# Editing an antibody Fv against GTP pyrophosphokinase

The target was GTP pyrophosphokinase from Eubacteriales, possibly a single domain of it.

Target sequence: MEVSWSSAGKGKFEAEIQIKAIDRRGIVNEITHIVAMDKLSLNGINARKGKDSIVSINLLVEVNDTEELKILMKKLKAIPGVESIYRMTN

Starting antibody Fv: VH: EVQLVQSGAEVKKPGSSVKVSCKASGYTSPRYDMHWVRQAPGQGLEWIGYINIDDGNTKYAQKFQGRVTLTSDKSTSTAYMELSSLRSEDTAVYYCARQRFPLIENMVWGQGTTVTVSS VL: DIQMTQSPSSLSASVGDRVTITCRASEHIVFFVSWYQQKPGKVPKLLIYNGDKLKEGVPSRFSGSGSGTDFTLTISSLQPEDVATYYCQHFMFDVLTFGQGTRLEIK

Predicted structure:
């Protein structure tokens, strides 16, 4: 098996995550803190306010594999006020 | 890759309305927002609002609420900004700027449309 | 609403000088500040995004830094073509918020 072809970024990919959460002070900061603690590159973030005090937050993160993505999503789901988390497909 | 082409300069009287168009090439994604930003002579950039071309959702800056209407024609990939009850302080260059939500670095700007409001 | 306040409003500097422009947010913001350059008669051009990331094709003499409420654009060695107005910009909740601008001139 030849491993000399893709030494940079092999397996690394950009994933988009959507979080539905209660709109409260500090929710975006807690999300970005967790991404930073996992040493992941955050390529984009924004939020749109919805009905019933729910905010929809979209993240673009670089991850090395799907296991890393799953770990991140589990940590984000555990944030108080997060109601759902979903990986977006392009 | 993407280009935004805006309609030509307008000269308007106080109390009238203006409608500026912004045509995008290759714009078909529901996650692109068309923002509108203006710049009065010698002044800074001022955000007006956005429209998503595909679903028609809008958001307006509070300053412009009630005077601005953003619309779109999906079939021609064209967004429109209409500003009513014009005053001399509305004299500015009006820009459209396209953004793929939630990215910032992919913002594409139109060439600008000069609107002059004078009596 | 978050307000972005730039300082100074204008400055003059010599070619080769290190130039620093600051932008202060009215409340603590996560990290999402961008910097634009606008030359006379031209559309705004993105230089720096997400606080410190250099847009492709932008000279490396431009850099961004800061967090919380205080953000900085630095030009390490001013060049004649850097005469422009510079804007900081925050984007969150579908709102673009611009600083009032800093006009940079060459002595």
């Amino acid at each position: 098996m030849e491993v000399s072809w893709s030494s940079a970024g092999k397996g690394k990919f950009e994933a988009e995550i959507q979080i539905k959460a209660i709109d409260r002070r500090g929710i975006v900061n807690e999300i970005t803190h967790i991404v930073a603690m996992d040493k992941l590159s955050l390529n984009g973030i924004n939020a749109r306010k919805g009905k019933d005090s729910i905010v929809s937050i979209n993240l673009l993160v670089e991850v090395n594999d799907t296991e890393e993505l799953k770990i991140l999503m589990k940590k984000l789901k555990a944030i108080p006020g997060v109601e759902s988390i979903y990986r977006m497909t392009n | 890759e993407v280009q935004l082409v805006q309609s030509g300069a307008e000269v308007k009287k106080p109390g009238s309305s203006v409608k500026v168009s912004c045509k995008a090439s290759g714009y078909t994604s529901p996650r692109y927002d068309m923002h509108w930003v203006r710049q009065a002579p010698g002044q800074g950039l001022e955000w007006i609002g956005y429209i998503n071309i595909d679903d028609g959702n809008t958001k307006y800056a509070q300053k412009f609420q009630g005077r601005v209407t953003l619309t779109s024609d999906k079939s021609t990939s064209t967004a429109y900004m209409e500003l009513s009850s014009l005053r001399s302080e509305d004299t500015a260059v009006y820009y459209c700027a396209r953004q793929r939500f939630p990215l910032i670095e992919n913002m594409v700007w139109g060439q600008g449309t000069t609107v002059t409001v004078s009596s | 609403d978050i307000q972005m306040t730039q300082s100074p409003s204008s400055l003059s500097a010599s070619v080769g000088d290190r130039v620093t422009i600051t932008c202060r947010a009215s409340e603590h913001i996560v990290f999402f500040v961008s910097w634009y350059q606008q030359k006379p008669g031209k559309v705004p051009k993105l230089l720096i995004y997400n606080g410190d990331k250099l847009k492709e094709g932008v000279p490396s003499r431009f850099s961004g830094s800061g967090s919380g409420t205080d953000f900085t654009l630095t030009i390490s060695s001013l060049q004649p073509e850097d005469v422009a107005t510079y804007y900081c910009q925050h984007f969150m909740f579908d709102v673009l918020t611009f600083g009032q601008g800093t006009r940079l001139e060459i002595k």

All structures and binding outcomes here came from computational prediction, not from measurement.

## Step 1: I to T at position H:104

Changing I to T at position H:104 appeared to boost predicted binding. (H: and L: mark the binder's heavy and light chains, target residues have no prefix, and each chain is numbered sequentially.) Neither side chain at this CDR-H3 position made steady contact with the target, so the contacts did not explain the gain. The smaller, more polar threonine may have suited the loop's shape or its exposure to water. The variant became the running best.

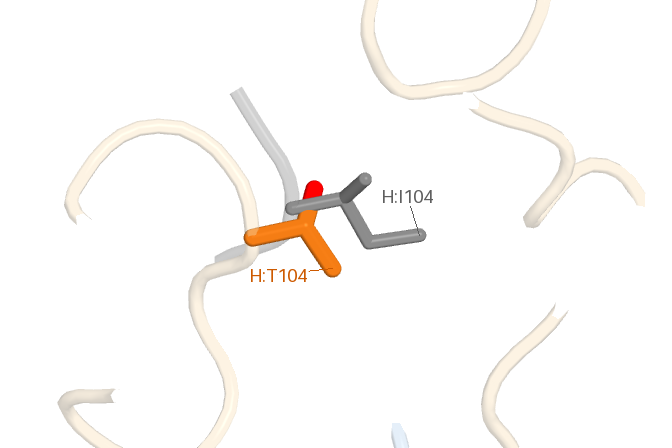
I to T at position H:104, with no target residue near enough to draw; in the close-ups, old side chains are gray, new ones orange and target residues blue. Here and below, any dashes link polar atoms that lie close in one sampled model; the text follows the consensus of the predictions, so the two can differ.

## Step 2: P to T at position H:30, L to R at position H:103

In simulations, the variant with P to T at position H:30 and L to R at position H:103 bound about as favorably as the running best. H:30, in CDR-H1, stayed clear of the target. In CDR-H3, H:L103 had rested against L60 on a target strand, and arginine kept that contact while adding a salt bridge to E14. An exposed ion pair often barely repays the cost of shedding water, which may be why nothing was gained. Neither edit was kept.

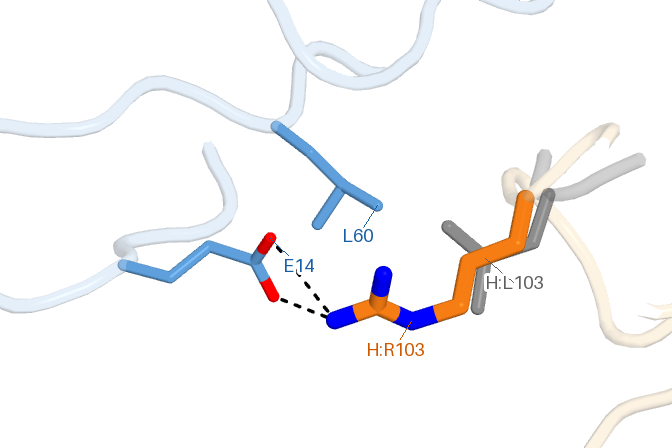
L to R at position H:103, with target E14 and L60.

## Step 3: L to K at position H:103, T to I at H:104, V to T at L:95, L to M at L:96

Together, L to K at position H:103, T to I at H:104, V to T at L:95 and L to M at L:96 made for a much worse predicted binder. No reliable complex emerged. Only H:L103 had held a steady target contact, with L60, while the CDR-L3 positions L:95 and L:96 had none. The set also undid step 1. Blame could not be assigned to any one edit, and all were dropped.

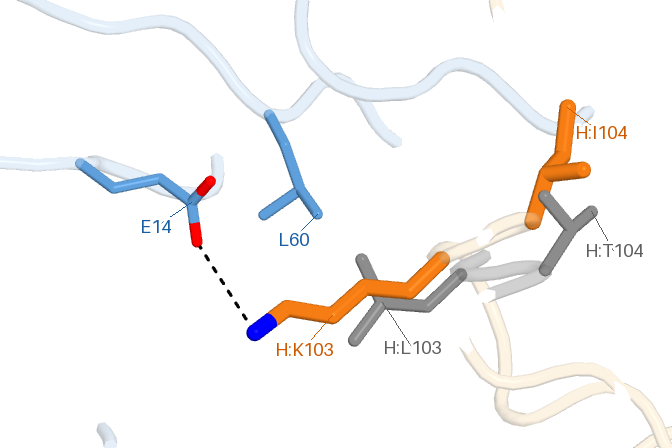
L to K at position H:103 and T to I at H:104, with target E14 and L60.

## Step 4: F to Y at position L:31, D to R at position L:94

With F to Y at position L:31 and D to R at position L:94, the binder was expected to bind far worse, and its placement became uncertain. L:F31, in CDR-L1, had leaned on L42 in a target loop, and L:D94, in CDR-L3, had formed a salt bridge with R48. Arginine would bring a long, positive side chain toward R48 and K49, a plausible source of repulsion, though the tyrosine may also have contributed. Both edits were discarded.

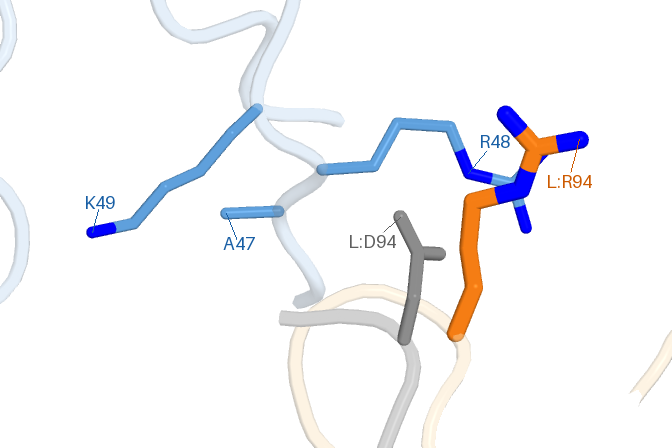
D to R at position L:94, laid onto the earlier design's pose, with target A47, R48 and K49.

## Step 5: Y to R at position H:50, Q to I at position H:99

In the variant with Y to R at position H:50 and Q to I at position H:99, predicted recognition was far poorer than in the running best. H:Y50, in CDR-H2, had only grazed R48, and H:Q99, in CDR-H3, had only grazed N46. The variant could not be placed reliably, so any cause was conjecture: like charges may have met at R48, or the edits may have disturbed the support for CDR-H3. The running best stood.

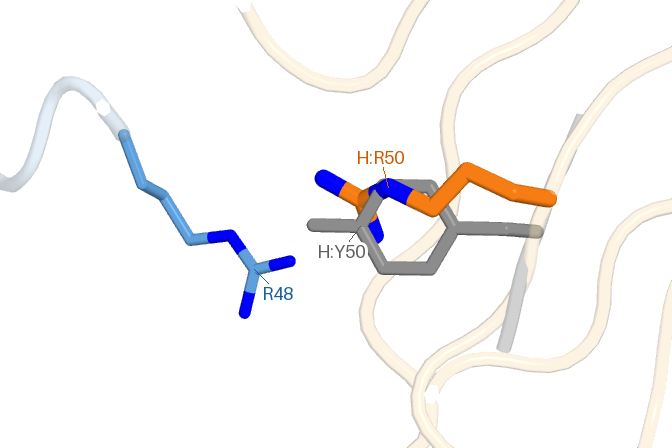
Y to R at position H:50, with target R48.

## Step 6: D to Y at position H:33, Y to R at H:50, F to Y at H:101, D to T at L:94

Judged against the running best, the modelled hold was much looser with D to Y at position H:33, Y to R at H:50, F to Y at H:101 and D to T at L:94. No convincing pose was found. H:D33, in CDR-H1, and L:D94 had both paired with R48, and H:F101, in CDR-H3, had covered N46, A47, R48 and N58. Removing the acids while adding an arginine nearby probably made a poor environment for R48, but the effects could not be separated. None was retained.

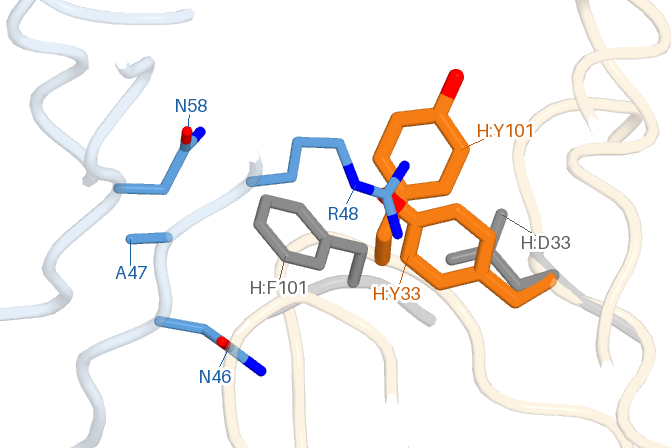
F to Y at position H:101 and D to Y at H:33, laid onto the earlier design's pose, with target N46, A47, R48 and N58.

## Step 7: L to Y at position H:103, M to K at H:107, F to P at L:31, F to Y at L:93

The combination of L to Y at position H:103, M to K at H:107, F to P at L:31 and F to Y at L:93 appeared to strengthen predicted binding. In CDR-L3, L:Y93 kept the phenylalanine's packing against A47, K49 and V55 and its backbone hydrogen bond with A47, and also reached V28 on the target helix. H:Y103 preserved the L60 contact, and H:107 remained off the interface. L:P31 gave up L42, while neighboring L:F32 gained G44.

The longer reach of L:Y93 may have helped, but no edit was tested alone. All four entered the running best.

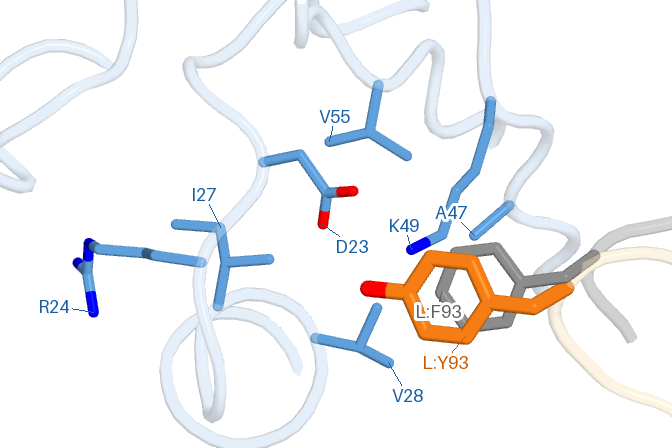
F to Y at position L:93, with target residues including V28, A47, K49 and V55.

## Step 8: V to G at position L:30

In simulations, the variant with V to G at position L:30 bound far less favorably than the running best. This CDR-L1 valine had sat against T32 on the helix, and glycine made no lasting contact. The pose shifted: H:P102 left N58 and L60, and H:F101 left R48 for E16 and G44. A new salt bridge from H:R100 to E16 did not compensate. The valine seemed to help seat the whole binder, by packing or by restraining its loop, and it stayed.

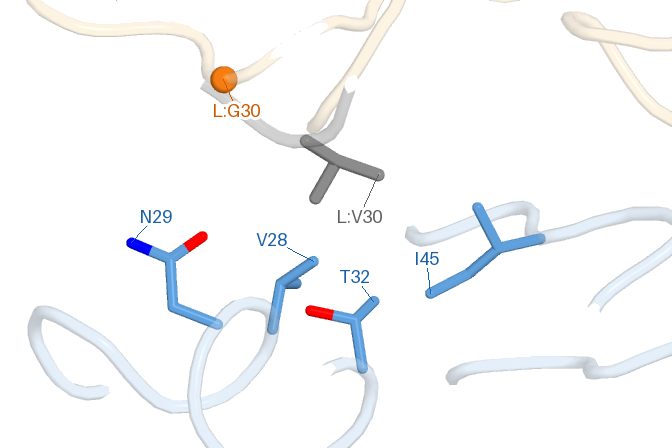
V to G at position L:30, with target V28, N29, T32 and I45.

## Step 9: F to L at position H:101, E to Q at position L:27

Against the target, F to L at position H:101 with E to Q at position L:27 made for a worse predicted binder. The phenylalanine had lain across N46, R48 and N58, whereas leucine merely brushed N46 and R48. In CDR-L1, glutamine lost the salt bridge that L:E27 had made with R25. H:Y103 also moved from L60 toward I45 and N46, and L:V30 left T32. Either the missing ring or the missing charge could have been responsible, and both edits were set aside.

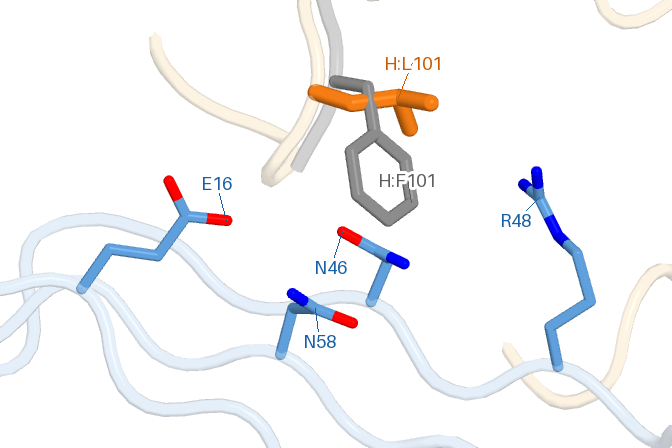
F to L at position H:101, with target E16, N46, R48 and N58.

## Step 10: E to D at position L:27

With E to D at position L:27, the binder was expected to bind about equally well. The shorter acid still paired with R25, suggesting that side-chain length mattered little here. Elsewhere, H:Y103 gained N43 and L:Y93 lost V28. The running best kept its glutamate.

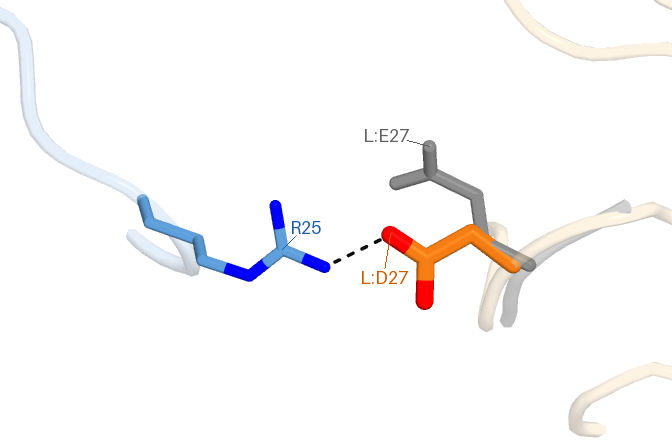
E to D at position L:27, with target R25.

## Step 11: F to D at position H:101, Y to W at position L:93

With F to D at position H:101 and Y to W at position L:93, modelled recognition was much poorer than in the running best, and no dependable pose remained. Both original rings had made broad contacts. Aspartate offered R48 an opposite charge but little surface to cover N46 and N58, and tryptophan may have been too wide for the space among V28, A47, K49 and V55. The pair was rejected without showing which mattered more.

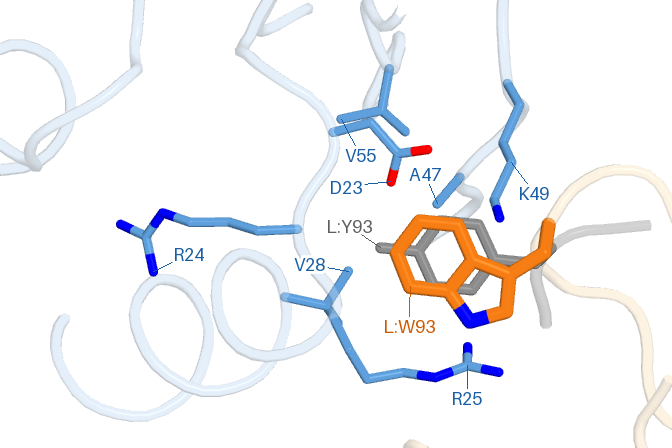
Y to W at position L:93, with target residues including V28, A47, K49 and V55.

## Step 12: D to T at position L:94

Judged against the running best, the predicted hold was far looser with D to T at position L:94, and the binder had no well-defined position. The aspartate had packed against R48 and paired with its charge. Threonine removed that charge and also put a branch next to the loop backbone, and either change could have mattered. It was not kept.

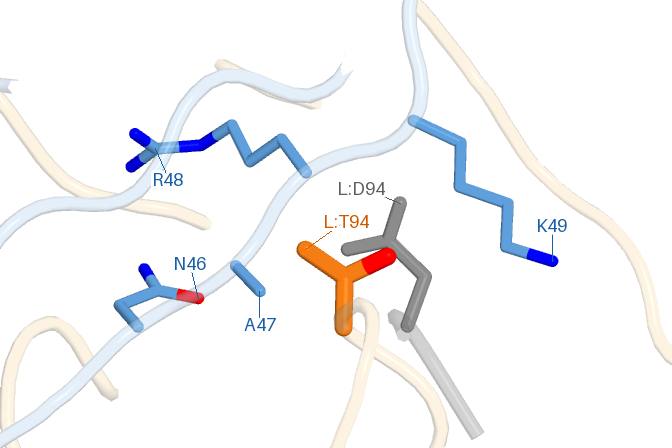
D to T at position L:94, with target N46, A47, R48 and K49.

## Step 13: F to K at position H:101

Changing F to K at position H:101 appeared to compromise predicted binding. Lysine abandoned N46, R48 and N58 to form a salt bridge with E14 and touch L60. H:Y103 gained hydrogen bonds with E16 and the I45 backbone, but H:P102 lost N58 and L60, and L:V30 lost T32. The new polar contacts apparently could not replace a flat ring lying across the strands, so phenylalanine remained.

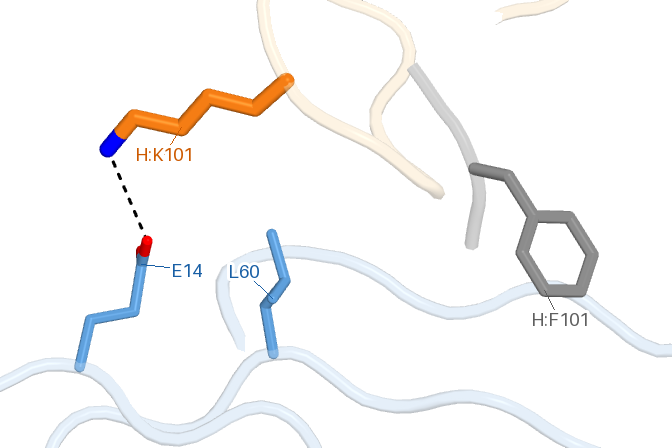
F to K at position H:101, with the old binder laid onto the new pose, beside target E14 and L60.

## Step 14: F to R at position H:101, Y to I at H:103, V to I at L:30, F to Y at L:32

In simulations, the variant with F to R at position H:101, Y to I at H:103, V to I at L:30 and F to Y at L:32 bound much less favorably than the running best. H:R101 still lay against N46 and R48, but put like charges close together, and H:D33 lost its salt bridge with R48. H:I103 lost L60. L:F32 had spanned L42, N43, G44 and I45, whereas tyrosine kept only I45. L:I30 traded T32 for V28, N29 and I45. Repulsion and thinner packing were both plausible causes, and the set was dropped.

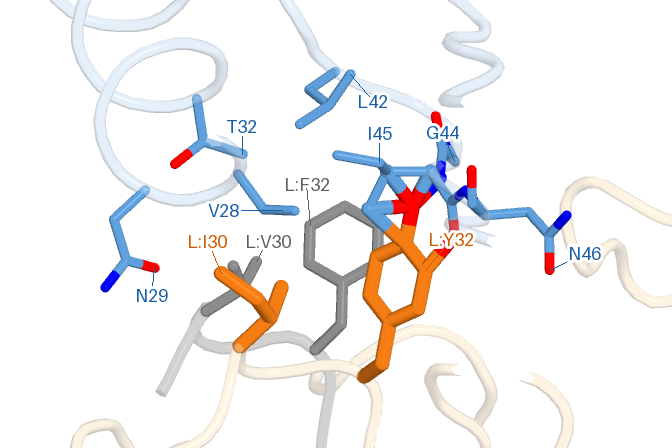
F to Y at position L:32 and V to I at L:30, with target residues including V28, N29, T32, L42, G44 and I45.

## Step 15: V to I at position L:30, D to G at position L:94

Together, V to I at position L:30 and D to G at position L:94 made for a better predicted binder. Isoleucine kept the T32 contact, and H:Y103 gained N43. Glycine gave up the salt bridge with R48 and only skimmed A47.

That salt bridge was therefore dispensable here, so lost charge alone was an unlikely explanation for step 12. Threonine and arginine may have crowded or strained CDR-L3 where glycine let it relax, or L:I30 may have outweighed a loss. Both edits joined the running best.

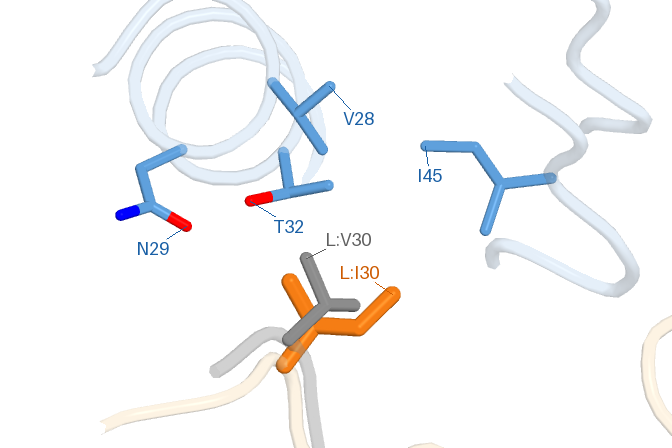
V to I at position L:30, with target V28, N29, T32 and I45.

## Step 16: D to G at position H:33, N to D at H:52, P to D at H:102, Y to W at H:103

With D to G at position H:33, N to D at H:52, P to D at H:102 and Y to W at H:103, the binder was expected to bind far worse, and no trustworthy complex formed. H:D33 had by then only grazed N46, and H:N52, in CDR-H2, had only grazed R48. H:P102 had packed against E16, N58 and L60 and made a backbone hydrogen bond with I45, while H:Y103 had covered N43 and L60. Replacing a rigid proline with an acid near E16 was a likely, though untested, culprit. The edits were discarded.

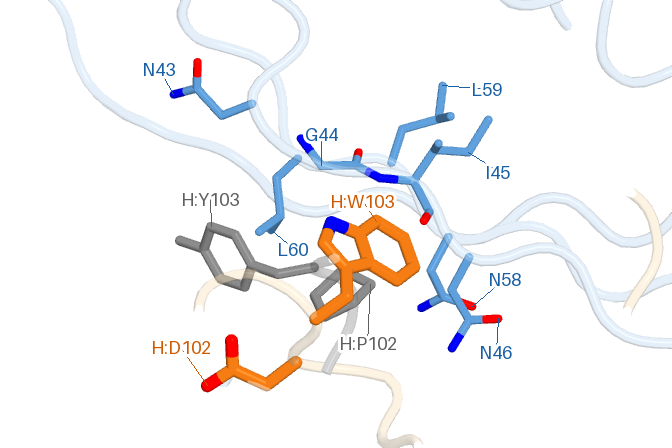
Y to W at position H:103 and P to D at H:102, with target residues including N43, I45, N46, N58 and L60.

## The final design

The best design overall came from step 15 and carried the edits of steps 1, 7 and 15. It was predicted to bind far better than the start, with moderate confidence in the interface.

Final sequence: VH: EVQLVQSGAEVKKPGSSVKVSCKASGYTSPRYDMHWVRQAPGQGLEWIGYINIDDGNTKYAQKFQGRVTLTSDKSTSTAYMELSSLRSEDTAVYYCARQRFPYTENKVWGQGTTVTVSS VL: DIQMTQSPSSLSASVGDRVTITCRASEHIIPFVSWYQQKPGKVPKLLIYNGDKLKEGVPSRFSGSGSGTDFTLTISSLQPEDVATYYCQHFMYGVLTFGQGTRLEIK

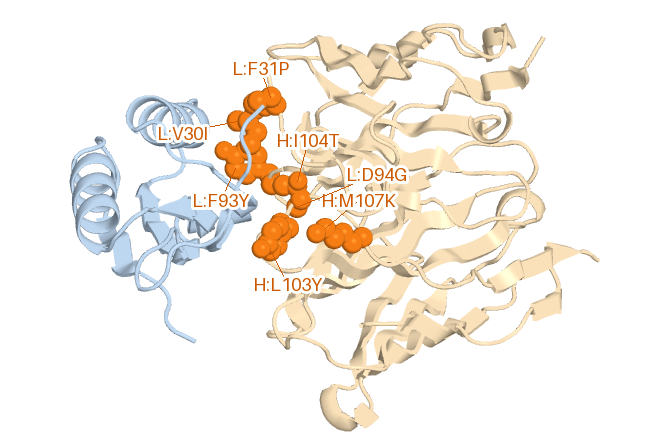
The final complex, with the target pale blue, the binder pale orange and side chains that differ from the start as orange spheres.

## What the target wanted from a binder

The predictions favored rings and compact nonpolar side chains laid along the target's N43 to K49 strand and its neighbors. In CDR-H3, that meant phenylalanine at H:101 over N46 and N58, proline at H:102 against E16, N58 and L60, and tyrosine at H:103 on N43 and L60. Threonine was preferred to isoleucine at H:104 and ended up against I45.

In the light chain, they favored a branched nonpolar residue at L:30 against T32, phenylalanine at L:32 over L42, G44 and I45, and tyrosine at L:93 among V28, A47, K49 and V55. Hydrogen bonds to the target backbone, from L:N50 to N43, H:P102 to I45 and L:Y93 to A47, secured the strand, and H:R31 paired with E16. Glycine or aspartate suited L:94.

The predictions argued against glycine at L:30, threonine at L:94 and trading the H:101 ring for lysine. Every other replacement of H:F101, and every arginine introduced near R48, also fared poorly, though always alongside other edits. New salt bridges to E14 or E16 never came with a predicted gain, so preserving the packing looked more useful than adding ion pairs.